Editing a nanobody against an archaeal RNase H domain protein

The target is an RNase H type-1 domain-containing protein from Archaea.

Target sequence: MVVYVDGLCEPVNPGGTATYGYVVRNDAGRDIARKSGVVGKGTGMSNNVAEYAALCEALRYLIREKMTLLPVEIRSDSRLLVNQMKGEWKFHKGLYAQEYKEAKGLTSQFERVKFRWIPREENKEADALSREAYFAATKKSGRV

Starting nanobody, numbered sequentially along the chain: EVQLVESGGGLVQAGGSLRLSCVASGIKIERHRMAWYRQPPGNERDWVATITSESATYADSVKGRFTVSRDNAKNTLYLQMNSLEPEDTATYYCWDRQRRIWGQGTLVTVSS

Predicted structure:
Amino acid sequence: MVVYVDGLCEPVNPGGTATYGYVVRNDAGRDIARKSGVVGKGTGMSNNVAEYAALCEALRYLIREKMTLLPVEIRSDSRLLVNQMKGEWKFHKGLYAQEYKEAKGLTSQFERVKFRWIPREENKEADALSREAYFAATKKSGRV
Amino acid sequence: EVQLVESGGGLVQAGGSLRLSCVASGIKIERHRMAWYRQPPGNERDWVATITSESATYADSVKGRFTVSRDNAKNTLYLQMNSLEPEDTATYYCWDRQRRIWGQGTLVTVSS
């Protein structure tokens, strides 16, 4: 299984509207799942909150679908997320503390999870999903 | 004013059960991502369980023993804790992701 995750927080970071997107593909390259959603708005939201929320949402999907025994590769364009989840960077503090702790707890339930950094240009589908959630969340507010 | 208020903590013998409640006011928690965290004495606040509109997920240390649920009519989140162990001793906090607010916490002490 290969999983692409992405999050955004706009128009300001921190404090904007945080959204997520993820894509799950099997080893044959077929889409198993695609999802997006809103993390939250305003105080306490950041791009790192959104990135880690995307990871948590994807991991929860895989647990719900009973895919924890399969090898999973998580792809993210966030060096912070990838290096922290690989154990190469320590977590000290941040707005994303809760999402980070949840992600660590969820990951421990998998037989094999690998994290791979990818350039933003290779994460367009997860990015598009997070942007779809963002535009849907802000259209009805009348923001002009 | 938005508020989360936990209750139901207390002293219980190992192997016992407790049910924690988290009553929300000023918001409707229906379809919110809600979570339980716990802070053991002298330690950091750690993730216990998350509930969404679609599923509930659990930390390995509590899986099979704890169940998170909600009652939308009462605007209340629950944590059913069974087969309690001394390592479950902590202050338990309710958390709403969308509003990023905490309750005050409720202390659970599990004696051996």
């Amino acid at each position: 299984m290969v999983v692409y995750v992405d999050g955004l927080c706009e128009p300001v970071n921190p404090g904007g509207t945080a959204t997520y997107g993820y894509v799950v593909r099997n080893d044959a390259g077929r889409d198993i799942a695609r999802k997006s959603g809103v993390v939250g708005k305003g105080t306490g939201m950041s791009n790192n909150v959104a990135e880690y929320a995307a990871l948590c949402e994807a991991l929860r999907y895989l647990i719900r679908e009973k895919m924890t025994l399969l090898p999973v590769e998580i792809r993210s364009d966030s060096r912070l997320l990838v290096n922290q989840m690989k154990g190469e960077w320590k977590f000290h503090k941040g707005l994303y503390a809760q999402e980070y702790k949840e992600a660590k707890g969820l990951t421990s339930q998998f037989e094999r999870v690998k994290f791979r950094w990818i350039p933003r240009e290779e994460n367009k589908e997860a990015d598009a999903l997070s942007r779809e959630a963002y535009f849907a969340a802000t259209k009805k507010s009348g923001r002009v | 004013e938005v508020q989360l208020v936990e209750s139901g903590g207390g002293l219980v013998q190992a192997g016992g059960s407790l049910r924690l409640s988290c009553v929300a006011s000023g918001i409707k928690i229906e379809r919110h991502r809600m979570a339980w965290y716990r802070q053991p004495p002298g330690n950091e606040r750690d993730w216990v369980a998350t509930i969404t509109s679609e599923s509930a997920t659990y930390a390995d240390s509590v899986k099979g023993r704890f169940t998170v649920s909600r009652d939308n009519a009462k605007n209340t989140l629950y944590l059913q804790m069974n087969s309690l162990e001394p390592e479950d001793t902590a202050t338990y906090y309710c958390w709403d992701r969308q509003r990023r607010i905490w309750g005050q916490g409720t202390l659970v002490t599990v004696s051996s």

Every structure and outcome here is a computed prediction, and none comes from a laboratory measurement.

The first design changes the binder's Ser55 to Leu, in the CDR2 loop, and predicted affinity increases. Serine rests against the target's Arg64. Leucine lies against both Arg60 and Arg64 and adds a backbone hydrogen bond with Arg60, to which the binder's Thr57 now bonds too. Arginine has a hydrocarbon stem beneath its charged tip, and leucine probably suits those stems. This design becomes the running best.

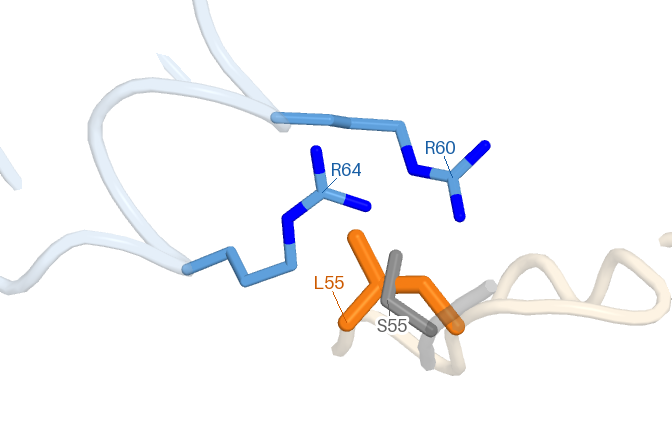
Ser55 to Leu, with the old side chain in gray, the new one in orange, and the target's Arg60 and Arg64 in blue. In every panel, a dashed line is a polar contact in that particular model; some don't hold up in repeat predictions, and the text doesn't count them.

Changing Leu55 to Lys is expected to hurt badly. The nanobody can no longer be placed reliably on the target, so there are no new contacts to read. A positive charge beside two target arginines is a plausible cause.

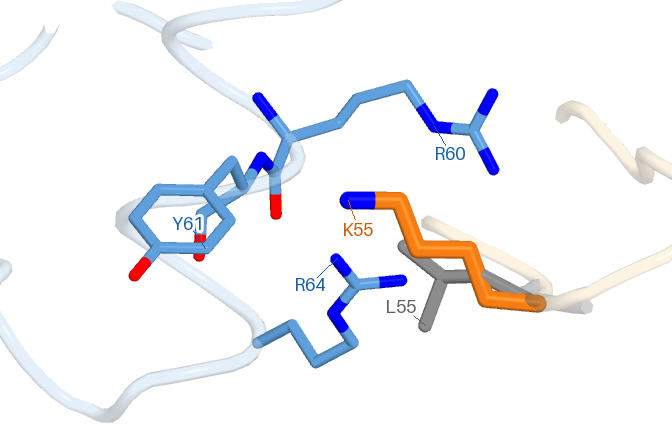
Leu55 to Lys, overlaid on the earlier pose near the target's Arg60, Tyr61 and Arg64.

With Leu55 to His, the design underperforms in silico by a wide margin. Its binding position is again uncertain. A rigid, polar ring may be a poor substitute for leucine against the arginine stems.

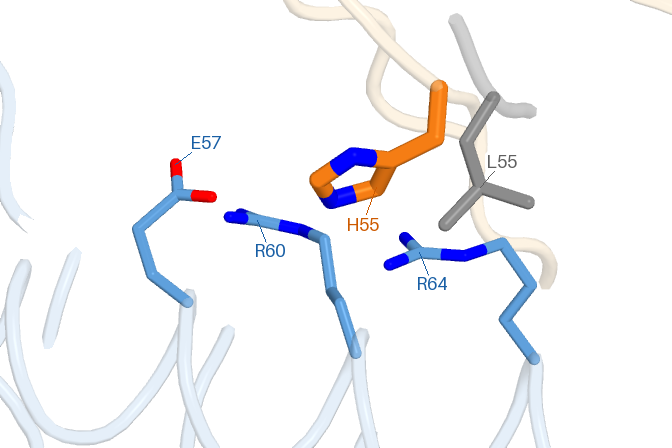
Leu55 to His beside the target's Glu57, Arg60 and Arg64.

Next comes Leu55 to Tyr, and the modelled interface deteriorates sharply. Tyrosine still lies against both target arginines, but Arg60 loses its hydrogen bonds with binder positions 55 and 57. The larger ring may keep the loop from settling closely. Leu55 stays.

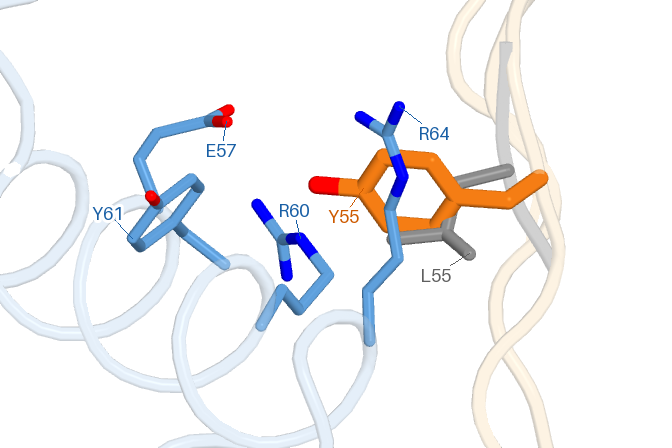
Leu55 to Tyr among the target's Glu57, Arg60, Tyr61 and Arg64.

One position earlier in CDR2, Glu54 to Trp greatly decreases predicted affinity. In the running best, glutamate only grazes the target's Lys35 and Arg64, yet with tryptophan no dependable arrangement of the complex emerges. The negative charge may matter near those positive residues, or the bulky ring may not fit.

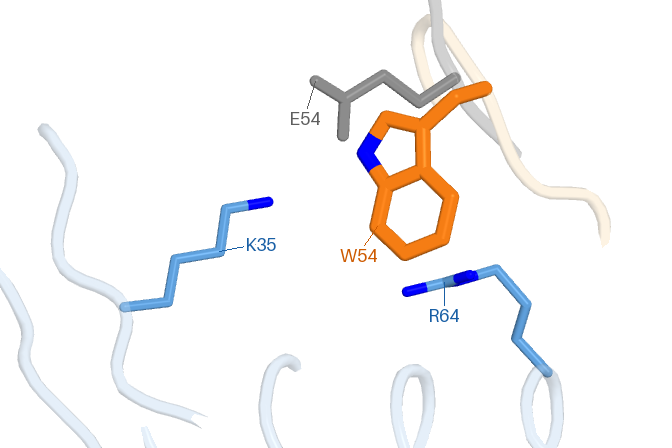
Glu54 to Trp near the target's Lys35 and Arg64.

Also in CDR2, Thr52 to Trp greatly increases predicted affinity. Threonine hardly reaches the target's Arg60, whereas Trp52 has a backbone hydrogen bond with it. The binder's Asp60 and Lys63 meanwhile lose contact with the target's Gln109. Tryptophan may seat the loop better, though the contacts alone do not explain so large a gain. The running best now carries Trp52 and Leu55.

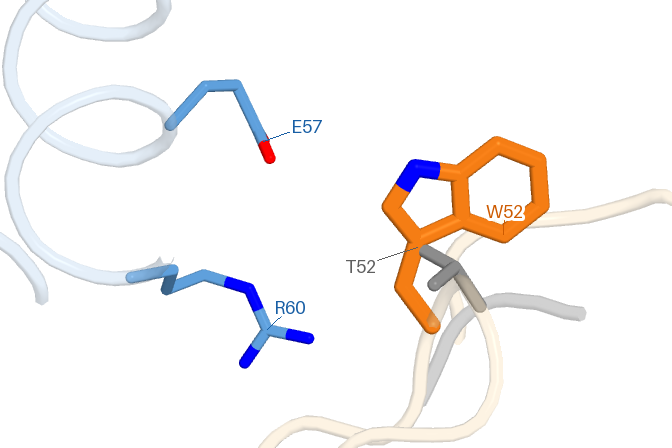
Thr52 to Trp beside the target's Glu57 and Arg60.

Pairing Thr57 to Ala in CDR2 with Arg97 to Asn in CDR3 is expected to hurt severely. Thr57 hydrogen-bonds to the target's Arg60 and nestles against Ile63 and Leu106, while alanine makes only glancing contact. Arg97 leans on the target's Val39 and forms a salt bridge with Glu57, and the shorter, neutral asparagine does neither. The backbone bonds linking binder Trp52 and Leu55 with Arg60 also disappear. Either edit, or both, could be responsible.

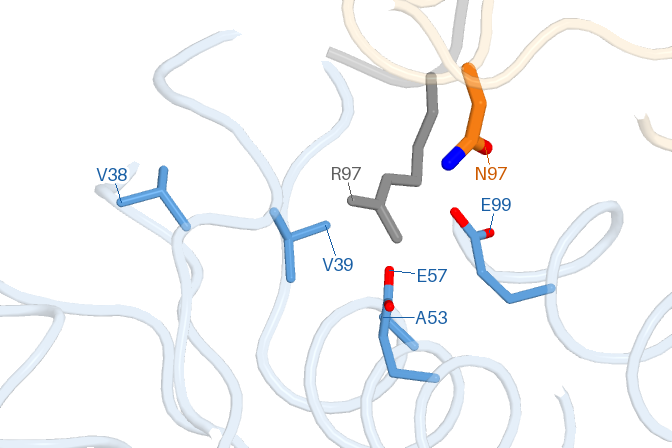
Arg97 to Asn, with target residues including Val39, Glu57 and Glu99.

A design combining Arg33 to Tyr in CDR1 with Tyr58 to Leu in CDR2 underperforms in silico. Position 33 trades salt bridges with the target's Glu57 and Glu102 for hydrogen bonds, while position 58 keeps its backbone bond with the target's Gln109. Elsewhere, the binder's Trp52 loses its bond with Arg60, and packing against the target's Lys101 and Leu106 thins. This design alone cannot separate the two edits.

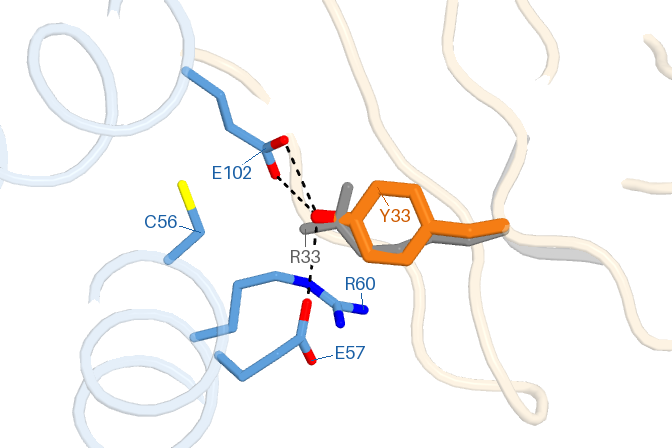
Arg33 to Tyr in the paired design, near the target's Glu57, Arg60 and Glu102.

Arg33 to Tyr by itself leaves predicted affinity about the same. Arginine bridges to two target glutamates but sits close to the positive Arg60. Tyrosine instead rests against Arg60 and Glu102 and hydrogen-bonds to the latter, so new packing and reduced repulsion may offset the lost salt bridges. This points to Tyr58 to Leu as the liability in the previous pair. The running best is unchanged.

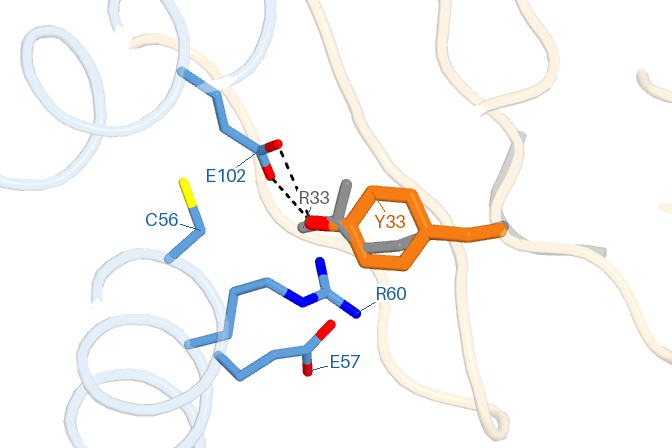
Arg33 to Tyr alone, near the target's Cys56, Glu57, Arg60 and Glu102.

After Ala56 to Val in CDR2, the modelled interface deteriorates markedly. Neither residue touches the target consistently. Elsewhere, backbone hydrogen bonds appear with the target's Arg60 and Gly44, and the binder's Arg97 slips off Val39. These mixed shifts do not explain the result, though branched valine might distort the loop.

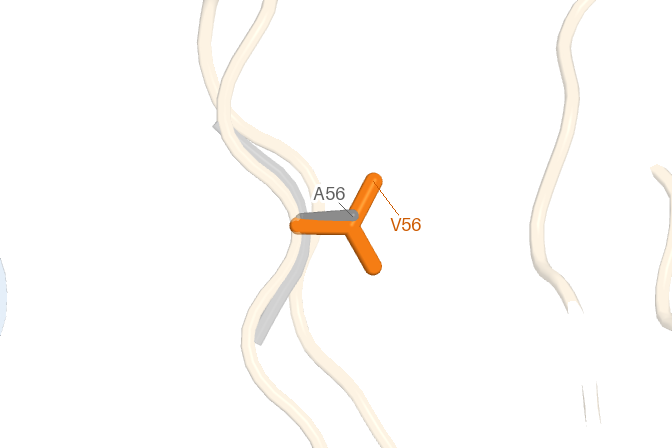
Ala56 to Val, with no target residue close enough to draw.

Changing Leu55 to Phe decreases predicted affinity steeply. Leucine's fit against the target's Arg60 and Arg64 gives way to a complex with no reliable placement. Phenylalanine is hydrophobic too, so together with histidine and tyrosine it suggests that shape matters here and rings fit poorly.

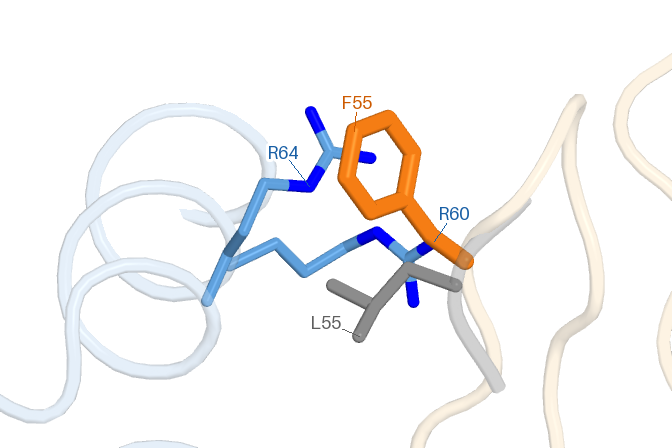
Leu55 to Phe, overlaid on the earlier pose beside the target's Arg60 and Arg64.

Leu55 to Lys returns, now with Trp52 present, and is again expected to hurt badly. As before, no trustworthy binding position emerges. Tryptophan apparently cannot compensate for a positive charge placed beside the target's arginines.

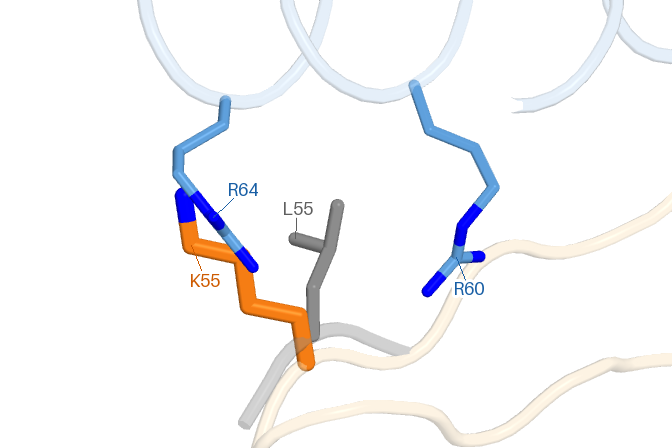
Leu55 to Lys, superimposed on the earlier pose by the target's Arg60 and Arg64.

The design with Thr57 to Ile underperforms heavily in silico. Isoleucine keeps threonine's packing against the target's Arg60, Ile63 and Leu106, but lacks its hydroxyl and loses the hydrogen bond to Arg60. The binder's Arg33 also loses its salt bridge to Glu102, and Arg97 its contact with Val39. Alanine dropped the same hydrogen bond, which suggests that the hydroxyl matters.

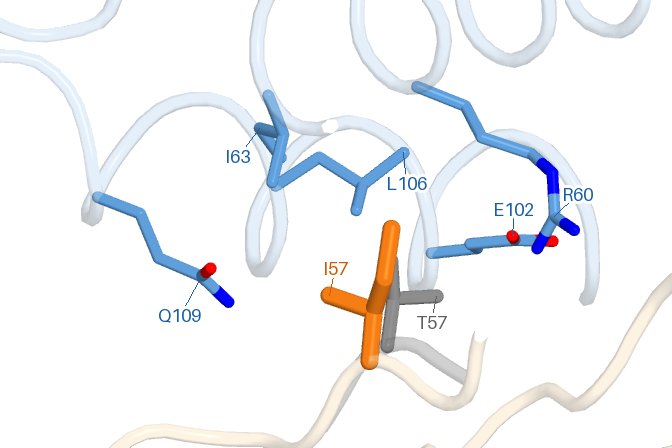
Thr57 to Ile, with target residues including Arg60, Ile63 and Leu106.

When Trp52 to Tyr is combined with Leu55 to Asp, predicted affinity decreases sharply. Tyrosine only brushes the target's Arg60 and loses the backbone bond. Aspartate keeps its own backbone bond and gains a salt bridge with the target's Arg64, but stops packing against Arg60. Contacts with the target's Val39, Lys101 and Glu102 are lost too. The new charge pair is not enough, though the loss cannot be assigned to one edit.

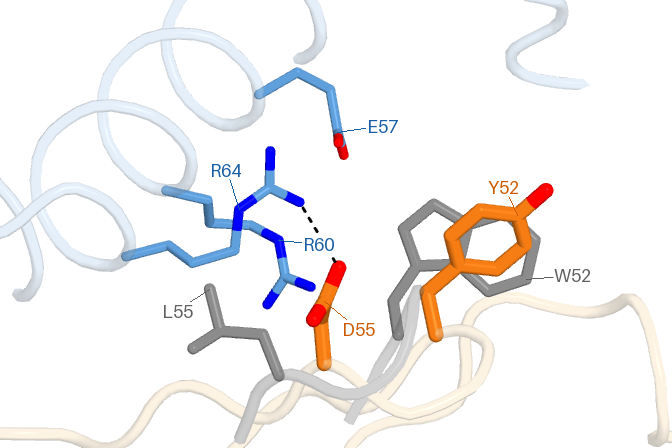
Trp52 to Tyr and Leu55 to Asp near the target's Glu57, Arg60 and Arg64.

With Arg33 to Tyr and Met34 to Ile, both in CDR1, the modelled interface improves. Tyr33 replaces arginine's salt bridges with the same contacts it made alone, and Trp52 gains a hydrogen bond to the target's Glu57. Neither residue at position 34 makes lasting contact with the target. Since Tyr33 alone was neutral, Ile34 appears to make the difference in this pairing, perhaps by adjusting the nanobody's internal packing. Both edits are kept.

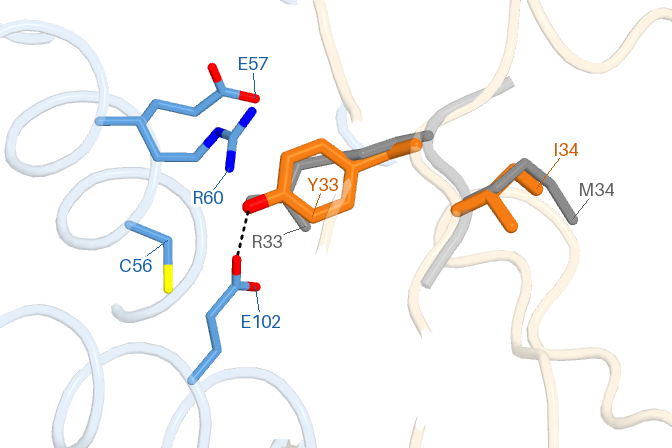
Arg33 to Tyr and Met34 to Ile near the target's Glu57, Arg60 and Glu102.

This design, carrying Tyr33, Ile34, Trp52 and Leu55, is the best overall and far outperforms the starting nanobody in silico, with a confidently predicted interface.

Final sequence: EVQLVESGGGLVQAGGSLRLSCVASGIKIERHYIAWYRQPPGNERDWVATIWSELATYADSVKGRFTVSRDNAKNTLYLQMNSLEPEDTATYYCWDRQRRIWGQGTLVTVSS

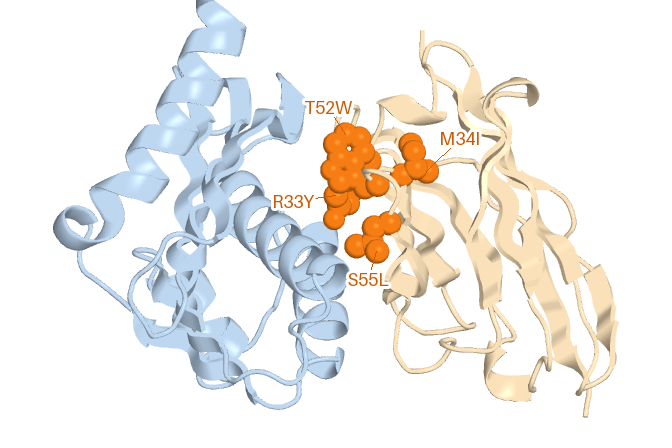
The final complex, with the target in pale blue, the binder in pale orange and the changed side chains as orange spheres.

The predictions favor a binder whose CDR2 fits closely around the target's helical Arg60 and Arg64. That means tryptophan's large ring at 52, leucine's branched hydrocarbon at 55, and threonine at 57, where it both packs and hydrogen-bonds. Position 33 accepts arginine or tyrosine, and tyrosine with Ile34 does best.

The rest of the modelled interface persists from the start and is mostly untested by these edits. The binder's Arg97 and Arg100 pair with the target's Glu57 and Glu99, and its Glu44 with Lys101. Framework aromatics supply packing, with Tyr37 and Trp102 on the target's Gln98, and Trp47 along the same helix.

The predictions disfavor lysine or rings at binder position 55, tryptophan at 54, valine at 56, loss of the hydroxyl at 57, and probably leucine at 58. Positions 34 and 56 suggest that even residues making no regular contact with the target can shape the predicted fit.